The starting design was a 66-residue minibinder of two helices, and it had no reliably predicted position on its target, uroporphyrin-III C-methyltransferase. All structures and shifts in binding described here came from computation, not from measurement.

Target sequence: MPNIELKRIYEEPQKTDGFRILVDKLWPRGIKKEDAAIDLWLKEIAPSDALRKWFDHDAQKWADFQKRYANELEEKNDLLDKIKEKAKEQKVTLLFASKETEHNNAVALLNILHHRTQ

Starting design, the first parent sequence: SKEEIIAALEPLEEFMYNVSDAYFDAAAVAKAAGDKELSKYLEDKFDEVNGELHKVYELLDELKDQ

This is the structural model for those sequences.
């Protein structure tokens, strides 16, 4: 999806971010709601608690995590479609809190969106 | 045991998440209704509970790493 990017929520909001969607289940520590500049908190798209706790940011589990997360999202096509439809209208930035910028739920979600070219 | 302590704390994480979520949603409703003062109050409550939730999460992580 050419109109979807990733950004840590702790980085300064920019107008060039477009539509800002937080995709974590947990609200980021230390960011007040009024300061977050999010347009949508799509917490329902986040990995299940069981999957998140199992993964625990373990890079050795990354491939397995992505497969399991993709399986969870098979029941949530309406949420994926919501992101895709918004991205047709304007740039979308998926926000995440993790300091791990390569192996996190937002990266996995973007990869899943790219593999499901609809 | 450490495992028993973890099991006792995990329900607290779930309850606090639900409380924080309720404050978040209520603040949005108050803002949409134009009640800025109530919205701000509810947002402050959300921030407080969210901060405590993160402390519980960090404690659980520390216990599980040992």
């Amino acid at each position: 999806m050419p109109n979807i990017e990733l950004k840590r929520i702790y980085e300064e909001p920019q107008k060039t971010d477009g539509f800002r969607i937080l995709v974590d289940k947990l609200w980021p520590r230390g960011i007040k709601k009024e300061d977050a500049a999010i347009d949508l908190w799509l917490k329902e798209i986040a990995p299940s608690d069981a999957l998140r706790k199992w993964f625990d940011h373990d890079a050795q589990k990354w491939a397995d995590f992505q497969k399991r997360y993709a399986n969870e999202l098979e029941e949530k096509n309406d949420l994926l479609d919501k992101i895709k439809e918004k991205a047709k209208e304007q740039k979308v930035t998926l926000l995440f809190a993790s300091k791990e910028t390569e192996h996190n739920n937002a990266v996995a979600l973007l990869n899943i969106l790219h593999h499901r070219t609809q | 045991s450490k495992e028993e302590i973890i099991a006792a704390l995990e329900p607290l994480e779930e309850f606090m998440y639900n409380v924080s979520d309720a404050y978040f949603d209520a603040a949005a409703v108050a803002k949409a209704a134009g009640d800025k003062e109530l919205s701000k109050y509810l947002e402050d409550k959300f921030d407080e509970v969210n901060g405590e939730l993160h402390k519980v999460y960090e404690l659980l992580d520390e216990l599980k790493d040992q």

The first design changed His54, in the binder's second helix, to Phe. With the parent sequence unplaced, the histidine had no assignable contacts. Predicted binding was reduced. The variant also lacked a dependable pose, so no contact explained the loss, and His54 stayed.

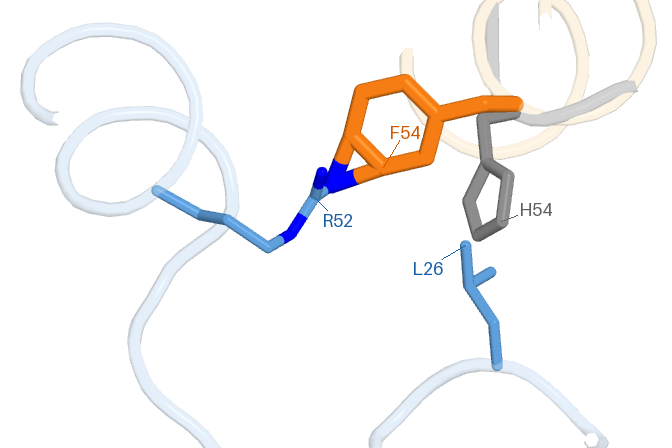
His54 to Phe, with the old binder laid onto the new pose, showing the old side chain in gray, the new one in orange, and target Leu26 and Arg52 in blue. Each close-up shows one of several predicted models, with close polar atoms joined by dashes; only those that persist from model to model count as bonds in the text.

In the same helix, binder Phe46, whose partners were likewise unknown, was changed to Pro. This was predicted to be damaging and was dropped. The pose remained uncertain, but proline lacks a backbone amide hydrogen and may have disrupted the helix.

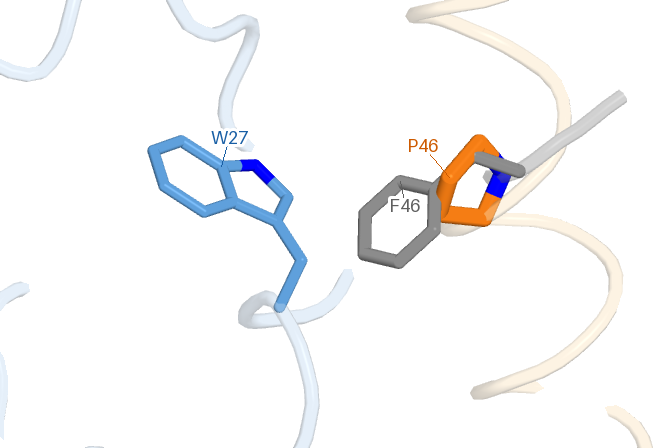
Phe46 to Pro beside target Trp27, with the old binder laid onto the new pose.

Tyr17, in the binder's first helix and also without defined contacts, was changed to Phe. The design was inferior by the score, so Tyr17 remained. Neither version could be placed with confidence, leaving the cost of removing the hydroxyl unexplained.

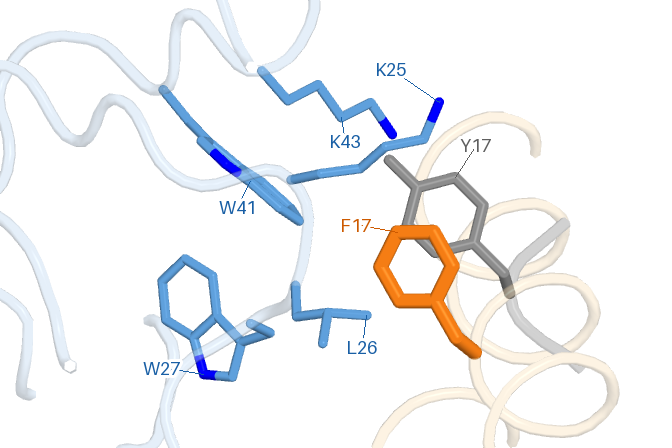
Tyr17 to Phe, with target Lys25, Leu26, Trp27, Trp41 and Lys43.

Next, Asp47 in the binder's second helix, with no known partners, was changed to Tyr. Predicted binding was improved, and this became the parent sequence. The binder now took a well-defined position, with Tyr47 lying against target Trp27 and Lys32 and hydrogen bonding to the backbone of Lys33. A ring with a polar tip probably provided an anchor that the short, charged aspartate could not.

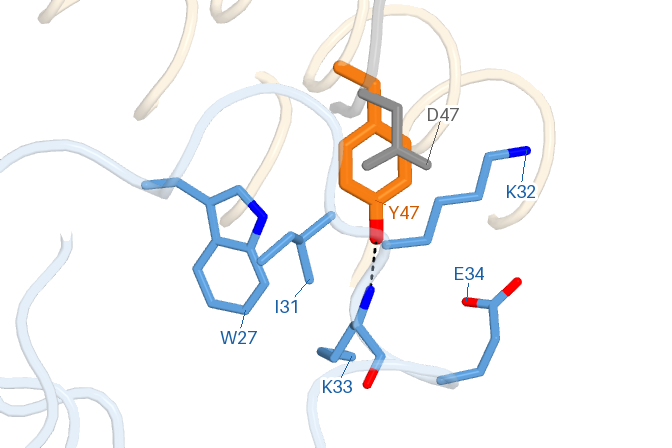
Asp47 to Tyr, with target Trp27, Ile31, Lys32, Lys33 and Glu34.

Binder His54 now rested against target Leu26 and Arg29 and hydrogen bonded to the backbone of Trp27. Changing His54 to Tyr gave a poorer predicted binder, which was set aside. The defined pose was lost. As Phe had also fared worse, the site may need histidine's compact ring and hydrogen-bonding nitrogens.

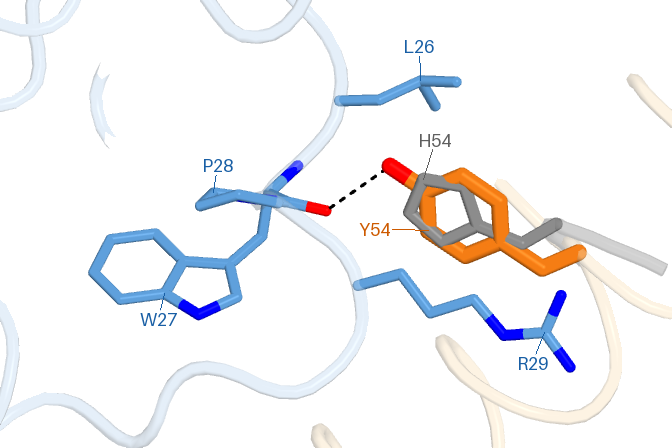
His54 to Tyr, with target Leu26, Trp27, Pro28 and Arg29.

Binder Tyr47, which touched target Trp27, Lys32 and the Lys33 backbone, was changed to Trp. Predicted binding was greatly reduced, and Tyr47 was retained. The variant could no longer be placed reliably. The bulkier indole may have fitted poorly, and it has no hydroxyl to offer the target backbone.

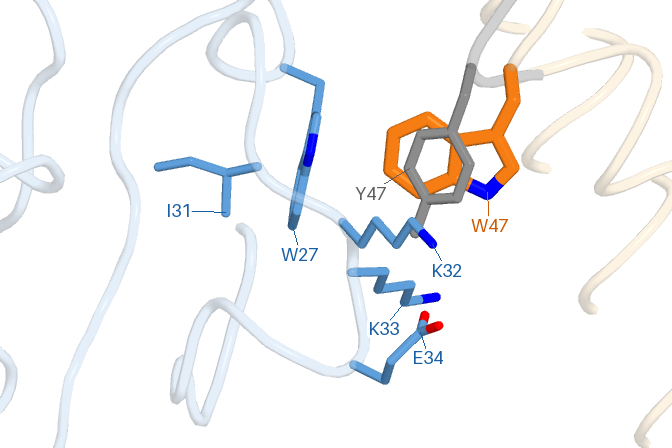
Tyr47 to Trp, with target Trp27, Ile31, Lys32, Lys33 and Glu34.

Another design changed binder Tyr17, which lay against target Lys25 and Leu26, to Asn. It was inferior by the score and was not kept. Asn17 only grazed Lys25, and like charges came together elsewhere: binder Glu13 near target Asp49, and binder Lys64 near target Lys53. Losing the ring's broad packing surface was the likely cause.

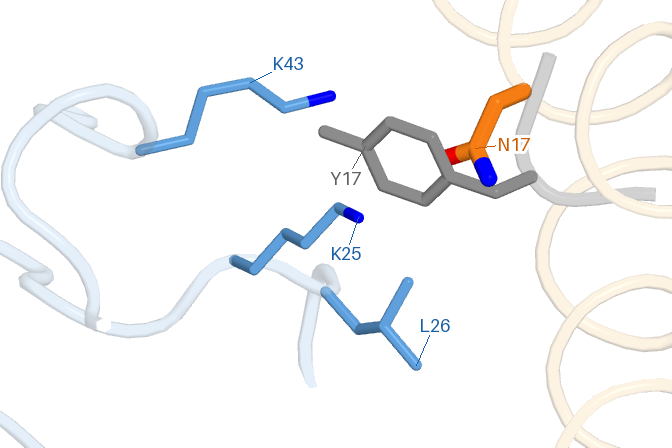
Tyr17 to Asn, with target Lys25, Leu26 and Lys43.

Glu13, in the binder's first helix, formed a salt bridge with target Lys53. Changing it to Asp left predicted binding essentially unchanged, and the parent sequence stood. Asp13 paired with both Arg52 and Lys53 of the target but sat near the negative Asp49. Binder Tyr17 gained a hydrogen bond to the target's Lys25 backbone, and binder His54 met target Pro28. Repulsion may have cancelled these gains.

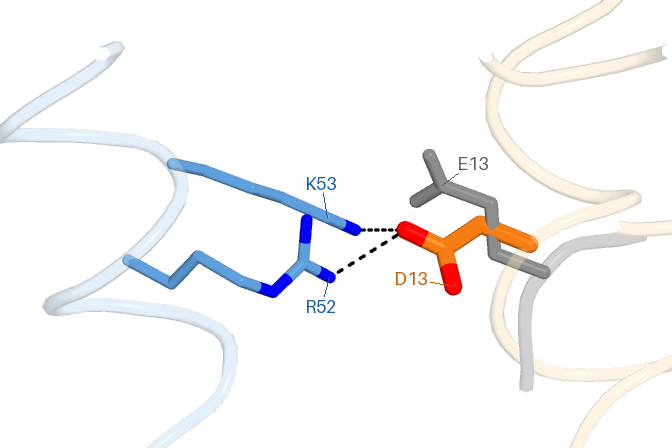
Glu13 to Asp, with target Arg52 and Lys53.

Lys55, in the binder's second helix, held its positive charge near that of target Arg29. A change to Asn was predicted to be advantageous and was carried forward. Asn55 hydrogen bonded to Arg29, so the benefit plausibly came from replacing a repelling charge with a compatible polar group.

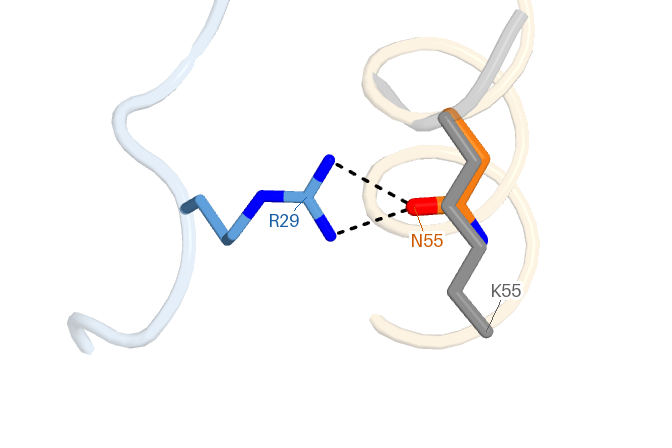
Lys55 to Asn beside target Arg29.

Binder Asn55, with its hydrogen bond to target Arg29, was then changed to Asp. The design was about level by the score, and Asn55 stayed. Asp55 made a salt bridge with Arg29, which also hydrogen bonded to the backbone of binder Gly51. That these added no clear advantage suggested that removing the lysine had mattered most.

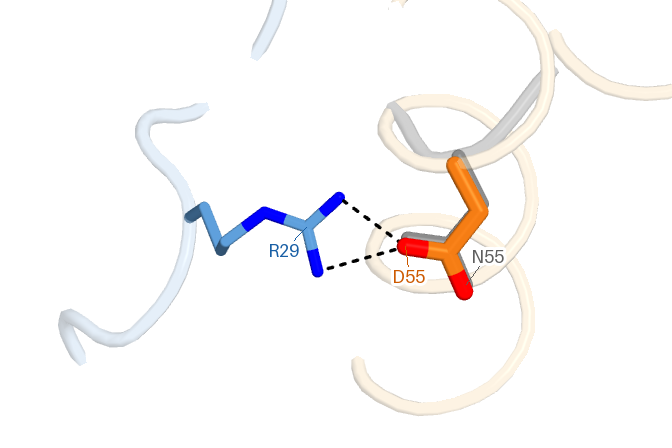
Asn55 to Asp beside target Arg29.

Binder Tyr17 to Phe was tried in the current parent sequence, where the tyrosine leaned on target Lys25 and Leu26. The change was predicted to be tolerated, with no real gain, and was not adopted. Phe17 kept both contacts and also reached target Lys43. Given the result with Asn, the ring seemed to matter more than the hydroxyl in this pose, although Phe had been unfavorable in the unplaced starting design.

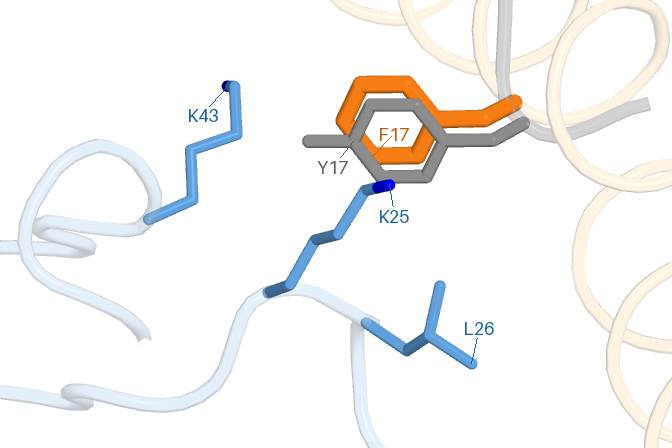
Tyr17 to Phe, with target Lys25, Leu26 and Lys43.

Binder Glu13, still paired with target Lys53, was changed to Lys. This design was far superior by the score and became the parent sequence. Lys13 formed a salt bridge with target Asp49, binder Tyr57 gained a hydrogen bond to the same aspartate, and binder Phe24 settled against target Trp27. Binder Asp61 no longer sat near the like charge of target Asp56, though binder Glu14 now approached Asp49. Packing was lost between binder Asn50 and target Trp27, and between binder Tyr57 and target Arg52. Position 13 was apparently better used to complement Asp49 than the basic residues nearby, perhaps because the whole interface then seated differently.

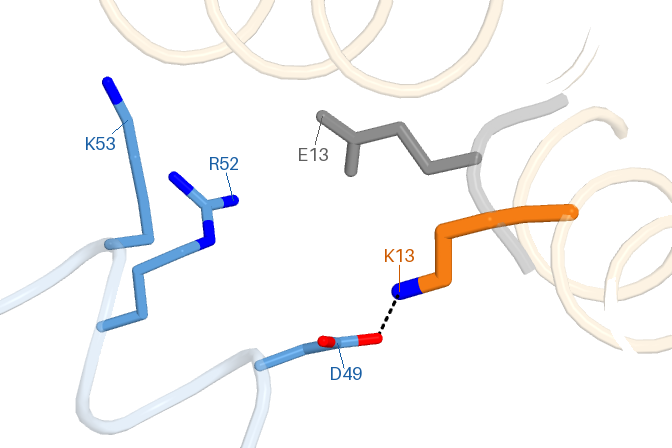
Glu13 to Lys, with target Asp49, Arg52 and Lys53.

The adjacent binder residue, Glu14, close to the negative charge of target Asp49, was shortened to Asp. Predicted binding was about the same, so Glu14 remained. Asp14 was still near Asp49, and any repulsion presumably persisted.

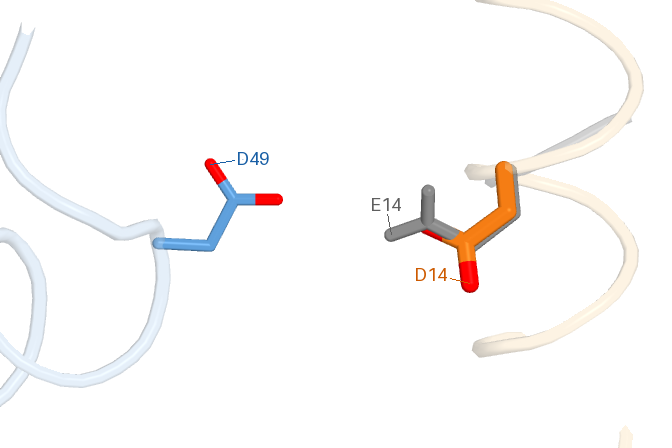
Glu14 to Asp beside target Asp49.

Binder Phe46, now nestled against target Trp27 and Trp41, was changed to Met. The result was a much poorer predicted binder, and Phe46 was kept. No trustworthy pose emerged. A flexible methionine, though hydrophobic, probably could not replace a flat, rigid ring against the tryptophans; proline had lacked that ring too.

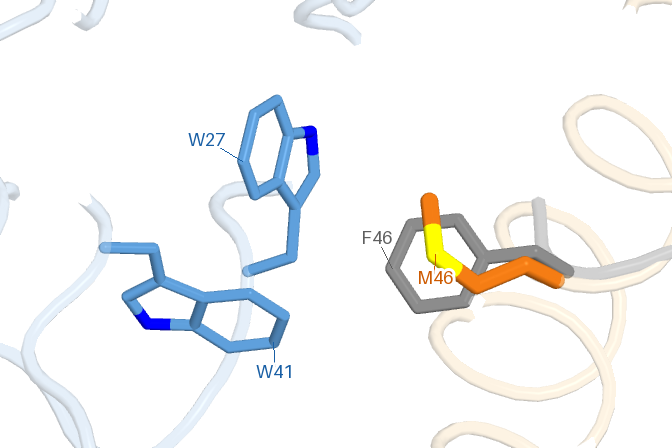
Phe46 to Met, with the variant laid onto the earlier design's pose beside target Trp27 and Trp41.

Phe24, in the binder's first helix, touched target Trp27, Lys33 and Trp41. Changing it to Tyr was predicted to be tolerated but brought no advantage, and the parent sequence stayed as it was. Tyr24 touched the same residues, suggesting that the shared ring did the work.

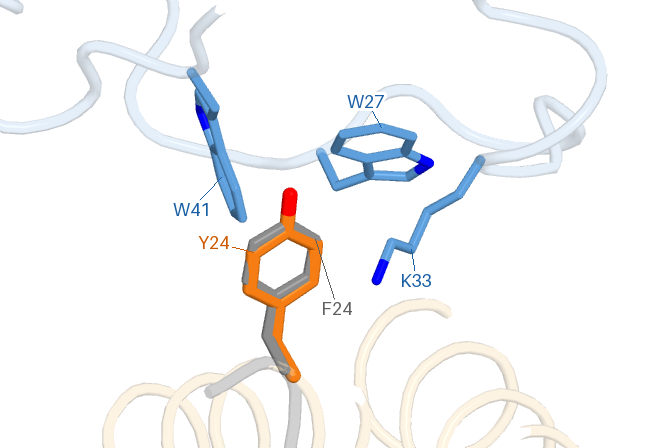
Phe24 to Tyr, with target Trp27, Lys33 and Trp41.

Binder Lys13, the salt-bridge partner of target Asp49, was changed to Tyr. Predicted binding was sharply reduced, and the change was discarded. Tyr13 hydrogen bonded to target Arg52 instead. Binder Tyr57 lost its packing with target Leu26 and its hydrogen bond to Asp49, returning to Arg52. Binder Phe24 left target Trp27, and binder Asp61 again neared target Asp56. This reversal supported the idea that a positive charge at position 13 helped hold the wider arrangement.

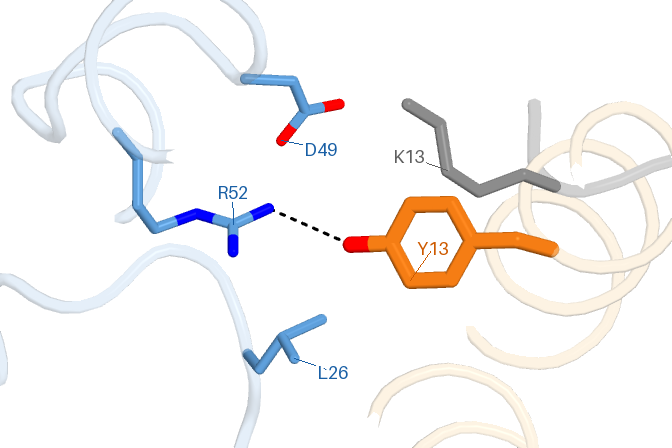
Lys13 to Tyr, with target Leu26, Asp49 and Arg52.

The best design of the series carried Glu13 to Lys, Asp47 to Tyr and Lys55 to Asn. It was a far better predicted binder than the starting design, with a confidently modelled interface.

Final sequence: SKEEIIAALEPLKEFMYNVSDAYFDAAAVAKAAGDKELSKYLEDKFYEVNGELHNVYELLDELKDQ

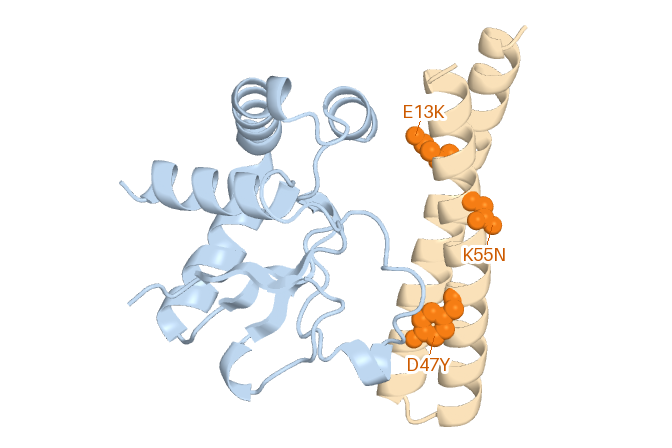
The whole final complex, with the target in pale blue, the binder in pale orange and the side chains that differ from the start as orange spheres.

The predictions favored a binder that set rings against the target loop from Lys25 to Lys32 and the nearby Trp41. Binder position 46 preferred Phe against the two tryptophans, position 47 preferred Tyr reaching the target's Lys33 backbone, and position 54 preferred His bonded to the target's Trp27 backbone. Once the pose was established, binder positions 17 and 24 accepted either Phe or Tyr.

Around this core, the predictions favored Lys at binder position 13, opposite target Asp49, and Asn or Asp at position 55, opposite target Arg29. Binder Asp21, Glu58, Asp61 and Asp65 formed salt bridges with target Lys43, Arg29, Arg52 and Lys53, respectively, though their contributions were not tested. The choices predicted to be worth avoiding in the binder were an acid or Tyr at 13, Asn at 17, Pro or Met at 46, Asp or Trp at 47, Phe or Tyr at 54, and Lys at 55.